The site on N5-carboxyaminoimidazole ribonucleotide mutase poses a mixed chemical problem: methionines, prolines and other nonpolar residues lie among histidines, serines and an aspartate. A binder must cover the greasy surfaces while compensating the polar groups for any water it displaces.

Target sequence: MSEPVVAIIMGSDSDWPIMESAGKTLDEFGIPYSVQVISAHRMPLEMVEFAQSASATGLKVIIAGAGGSAHLPGMVASLTTLPVIGVPVALKSFDGMDSLMSIVQMPAGVPVATVGVDNAKNAALLAARILGIYDGAISSKVKSAMEKQREDAKAKGENLKARRNQKTGF

Starting 82-residue minibinder: MTPEEVAKIIDEKIEEAKKILRYAIDNGVKGKRALELYVKAQDIEDEVKDLVAENGPPFSKTLESLIAYMNAAFIKLADQLN

Co-folded model of the target and the binder:
Amino acid sequence: MSEPVVAIIMGSDSDWPIMESAGKTLDEFGIPYSVQVISAHRMPLEMVEFAQSASATGLKVIIAGAGGSAHLPGMVASLTTLPVIGVPVALKSFDGMDSLMSIVQMPAGVPVATVGVDNAKNAALLAARILGIYDGAISSKVKSAMEKQREDAKAKGENLKARRNQKTGF
Amino acid sequence: MTPEEVAKIIDEKIEEAKKILRYAIDNGVKGKRALELYVKAQDIEDEVKDLVAENGPPFSKTLESLIAYMNAAFIKLADQLN
């Protein structure tokens, strides 16, 4: 059993439908990860304890999702030396702009690597690239995934071209 | 309520949140108590966000300024959590 090297954290279990794609992506890379709900509002002591101990437990990257006034990624980034990748989760009121601003607008000195709203997959892909710096097996899988994505895009373009030719090919 | 009345309530809530955070920082409040005060300010931030959503355009400079203040305040409080 591999100990987790990536932690996926989120402010509410309601974020899981969005954040789950990060877990699925890490599974495809064979990267061991943990999943935890840490509400900064409801569990502030647990949030501090997680962030301060994360490096010592063998974690290398933290993926933090939060919606609304989404300060969880920045709070964790203030308390750990590990890279934090922030996933703004859209709630109904602001289309995720409140979440994005809460995460990306950190003062200089406390960085959060922020991906697009609801784009937990890109958070996991960035985590894989970080780990791949020193892990050739992960780096090779990143290269293969990029090639597959290019091939899938080419195939979708050929399908669209074929469908248009059928409609116009008398 | 009138737009002027809503704006006054928003401004009062922002000043209340900032007062809580300045108190915690300036007095060197530590540990769990500092976290409790930050959460109290977060609850006010959520009230401001709700007022903006109910009464104005989706996002405003006032809310952006409060969000930035909250982030900066936590960084200062992080030194007091140990």

All structures and binding outcomes here come from computation rather than measurement. Each variant mutates the current lead, the best binder so far, and is compared with it.

## Variant 1

Problem: What does E64G+F74I+L81K, all in helix 3, do to the starting design?

Solution: Predicted affinity decreases sharply. In the lead, E64 rests against target M101, F74 against target M47, M75, S78 and L79, and L81 against target L79. The variant cannot be placed reliably, so lost nonpolar packing is only a plausible cause.

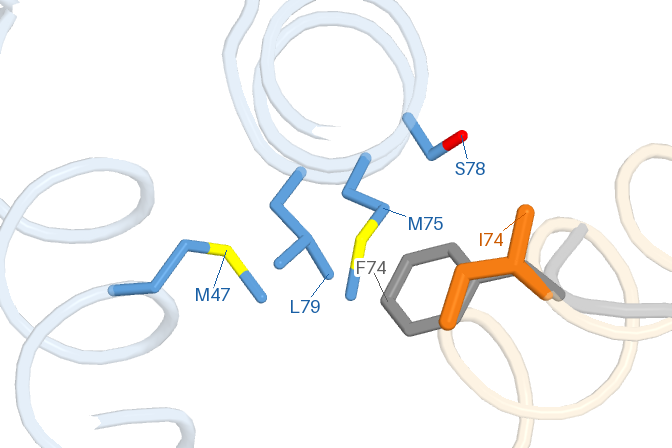
F74I is overlaid on the earlier design's pose, with the old side chain gray, the new one orange, and target M47, M75, S78 and L79 blue. The close-ups each come from a single predicted structure, whose polar contacts are dashed; a bond that most other predictions lack is treated as absent in the text.

## Variant 2

Problem: How does A53E+I67V+F74R, spanning helices 2 and 3, fare?

Solution: The calculation strongly disfavors it and finds no dependable binding arrangement. Originally, A53 touches target F94, and I67 touches target M101 and S102. Putting charges against nonpolar surfaces at binder positions 53 and 74 may be costly, but no mutation is isolated.

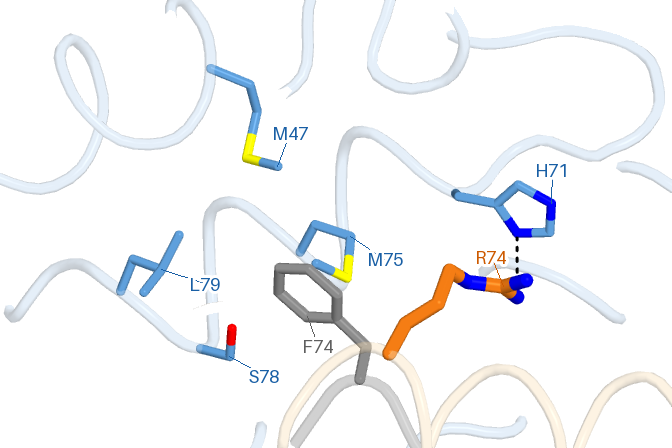
F74R is shown with target M47, M75, S78 and L79.

## Variant 3

Problem: What follows from K32Y+M70Q+A72R, in helices 2 and 3?

Solution: It is predicted to diminish binding greatly. Y32 keeps the contact with target L45, Q70 still only grazes target H71, and R72 settles against target P107. These local changes explain little. Elsewhere, however, F59 leaves target D98 and M101, and N71 loses its hydrogen bond to the target Q105 backbone.

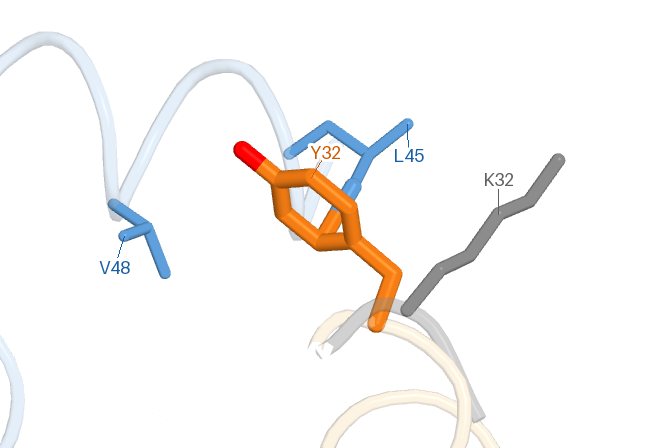
K32Y appears beside target L45 and V48.

## Variant 4

Problem: What is the effect of N71M alone, in helix 3?

Solution: It is predicted to be deleterious. N71 hydrogen-bonds to target H71 and the backbone of target S102 and Q105. Methionine lies against target H71 and M106 without those bonds, and its packing apparently fails to repay their loss here.

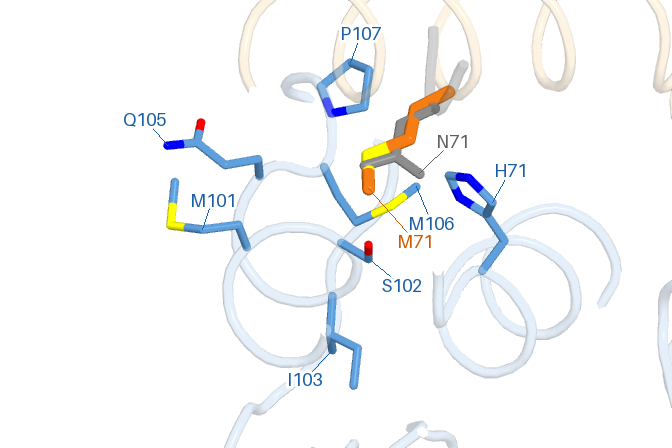
N71M is shown with target H71, S102, Q105 and M106.

## Variant 5

Problem: How does K49T, in helix 2, compare?

Solution: Predicted affinity increases, and this becomes the current lead. K49 touches target F94 and forms a salt bridge with target D98, whereas T49 hydrogen-bonds to target S69 as D46 gives up that partner. A short side chain may cost less to immobilize and desolvate than lysine.

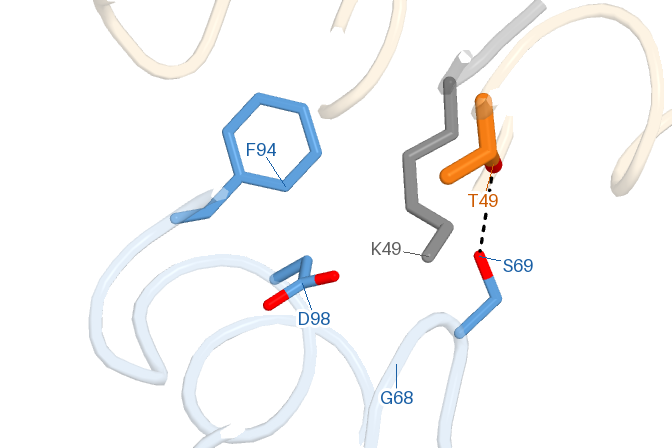
K49T appears with target S69, F94 and D98.

## Variant 6

Problem: With T49 in place, what does N71M do?

Solution: Predicted affinity decreases steeply. M71 contacts target H71, G74 and M106 but gives up the hydrogen bonds to target H71 and S102. F74 also loses target S78 and I75 loses target M106, suggesting disturbed packing along helix 3.

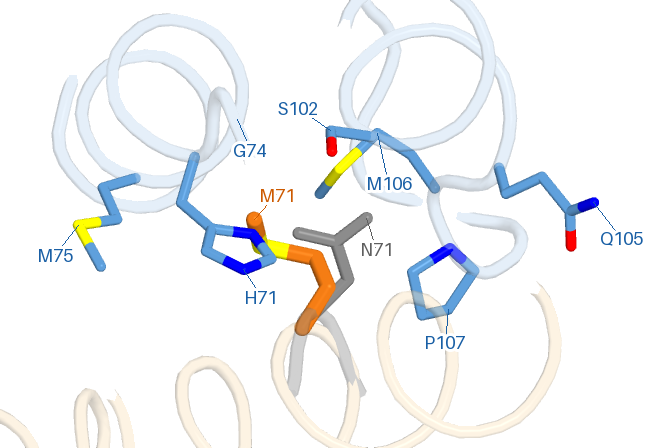
N71M is drawn with target H71, G74, S102 and M106.

## Variant 7

Problem: What happens with Q42M+V52Q, both in helix 2?

Solution: The pair is predicted to boost binding and is carried forward. Q42 packs only against target H41, while M42 also reaches target A40, H71 and M75. Binder position 52 loosens its contact with target F94. Broader nonpolar coverage is a plausible explanation, although the two contributions cannot be separated.

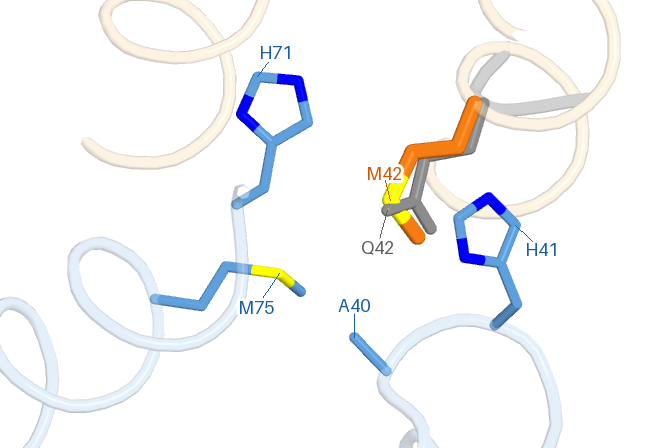
Q42M is shown with target A40, H41, H71 and M75.

## Variant 8

Problem: What does Y38F, in helix 2, change?

Solution: It is predicted to be neutral, and the lead keeps Y38. Either ring rests on target M75, so the hydroxyl seems to contribute little.

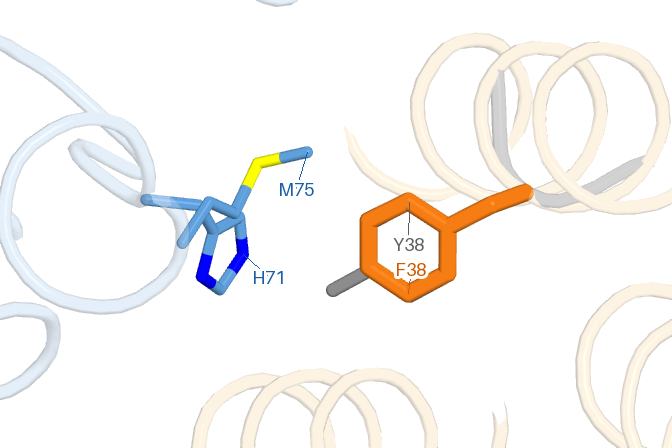
Y38F appears beside target H71 and M75.

## Variant 9

Problem: How does M42T, in helix 2, fare?

Solution: The calculation disfavors it. Threonine hydrogen-bonds to target H41 but no longer reaches target A40, H71 or M75, and D46 loses its own bond to target H41. A small polar residue probably leaves this space underfilled.

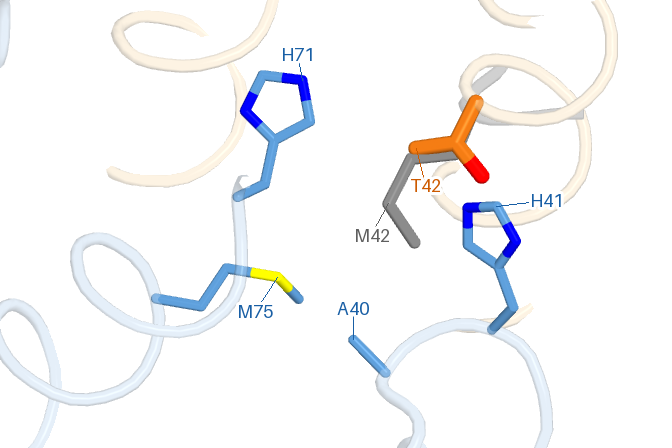
M42T is drawn with target A40, H41, H71 and M75.

## Variant 10

Problem: What results from N71Y, in helix 3?

Solution: It is predicted to be strongly deleterious. Tyrosine bonds to the backbone of target A70 and S102 and adds packing against target G74 and P107, but loses the bond to target H71. L63 also leaves target F94, so the bulky ring may shift the helix.

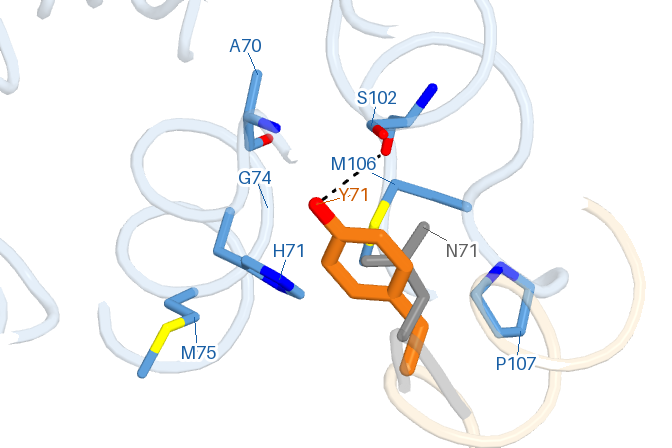
N71Y is shown with target A70, H71, G74, S102 and P107.

## Variant 11

Problem: What does M42L+P57L+I75V do, across helix 2, the loop and helix 3?

Solution: It is predicted to be beneficial and becomes the current lead. L42 keeps target H41 and H71 but releases target A40 and M75. V75 keeps target P107 and V110 but releases target M106, while L57, like proline, only brushes target F94.

Elsewhere, E64 gains a hydrogen bond to target Q105, I67 regains target M101, and D46 replaces T49 in bonding to target S69. The binder may seat better overall, but no single mutation can be credited.

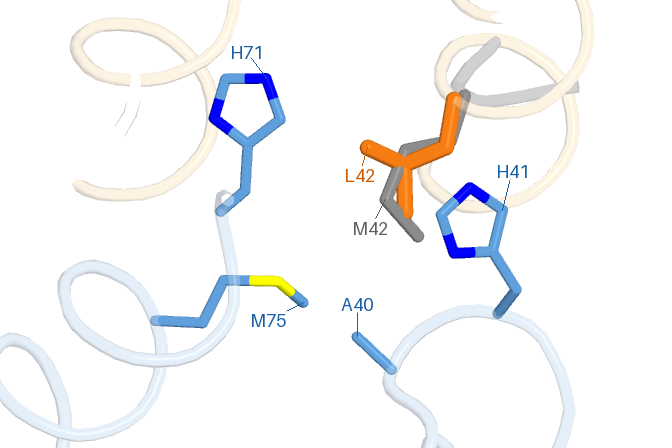
M42L appears with target A40, H41, H71 and M75.

## Variant 12

Problem: How does I67L+N71M, in helix 3, compare?

Solution: Predicted affinity is essentially unchanged, so the lead stays. Binder position 67 moves from target M101 and S102 to target S69, H71 and D98. M71 loses the asparagine's hydrogen bonds but contacts target H71, G74, M75 and M106. This repacking may offset the loss, although the lead itself has also changed since N71M was tried alone.

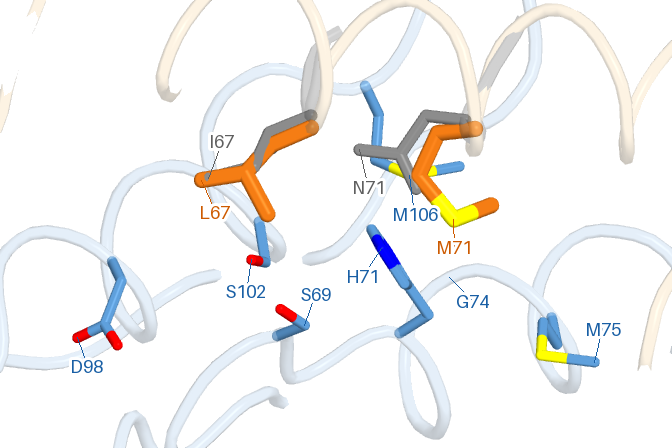
I67L+N71M is shown with target S69, H71, M75, D98 and M106.

## Variant 13

Problem: What follows from D46Y+F59N+V75F, in helix 2, the loop and helix 3?

Solution: A large decrease in affinity is predicted. Y46 touches target H41 and S69 without aspartate's hydrogen bonds. N59 surrenders most of phenylalanine's packing around target F94, M97 and M101, and F75 keeps target V110 but loses target P107. Any of these losses could contribute.

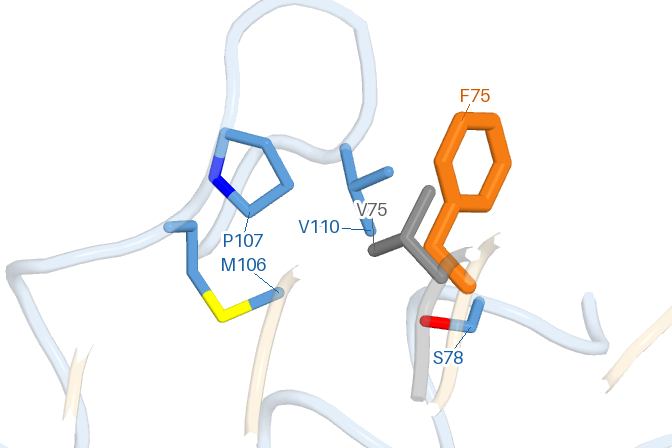
V75F is drawn with target M106, P107 and V110.

## Variant 14

Problem: What happens with T49N+N71W+V75N, in helices 2 and 3?

Solution: It is heavily disfavored by the calculation. N49 trades packing against target F94 for a hydrogen bond to target D98. W71 packs more widely and still bonds to target S102, but no longer to target H71 or Q105. N75 loses target V110. Crowding by tryptophan and an amide facing a nonpolar patch are both possible causes.

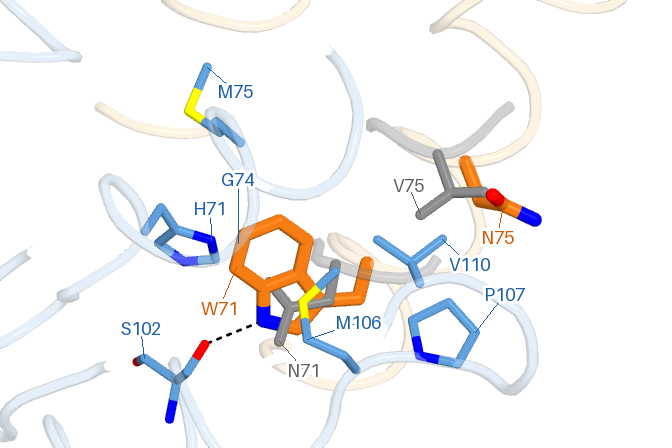
N71W+V75N appears with target H71, S102, M106, P107 and V110.

## Variant 15

Problem: What is the effect of V39H, in helix 2?

Solution: It is predicted to diminish binding. Valine contacts target H41 and P44, whereas histidine keeps only the former. A compact nonpolar group probably suits the proline ring better.

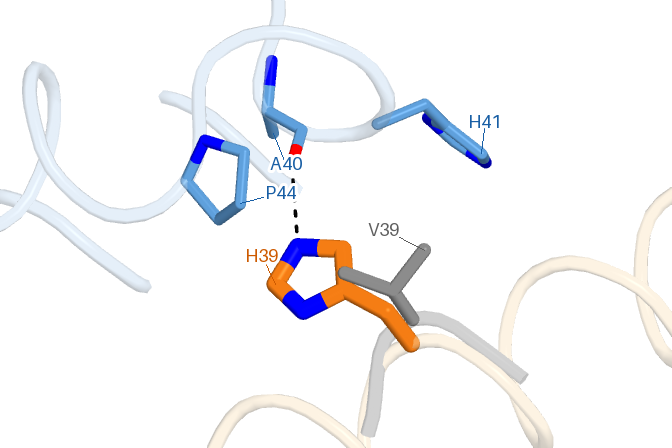
V39H is shown with target A40, H41 and P44.

## Variant 16

Problem: How does E45Q, in helix 2, fare?

Solution: The predicted effect is neutral, and E45 stays. Both side chains touch target S69 and H71 and hydrogen-bond to the histidine, with glutamine also bonding to the serine. The negative charge appears dispensable.

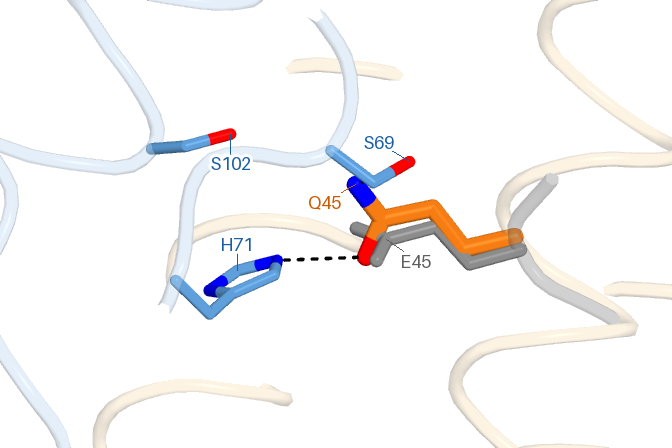
E45Q is drawn with target S69, H71 and S102.

## The resulting design

The best design overall is variant 11, which carries Q42L+K49T+V52Q+P57L+I75V relative to the start and has much higher predicted affinity.

Final sequence: MTPEEVAKIIDEKIEEAKKILRYAIDNGVKGKRALELYVKALDIEDEVTDLQAENGLPFSKTLESLIAYMNAAFVKLADQLN

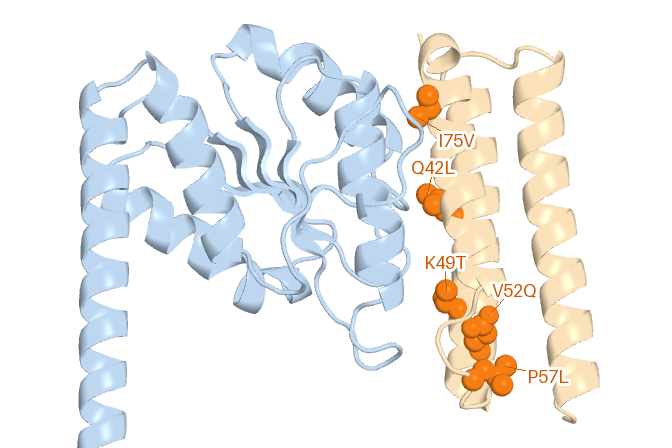
The final complex shows the target in pale blue, the binder in pale orange, and side chains differing from the start as orange spheres.

The predictions favor a binder with broad nonpolar coverage. F74 and L81 cover the patch around target L79, V75 meets target P107 and V110, and F59, L63 and I67 cover the region of target F94 and M101. Support for these comes from modelled contacts and combined mutations. Single mutations favor valine over histidine at binder position 39, methionine over threonine at 42 (where the final design has leucine), and threonine over lysine at 49. Either tyrosine or phenylalanine serves at 38.

Within that coverage, the predictions favor modestly sized hydrogen-bonding groups: N71 for target H71 and the nearby backbone, D46 for target H41 and S69, and glutamate or glutamine at binder position 45. They disfavor large aromatics at binder position 71, where methionine is tolerated only in the variant that also carries I67L. They also disfavor the combinations that shrink or charge F74, make F59 polar, or put a bulky or polar side chain in place of V75.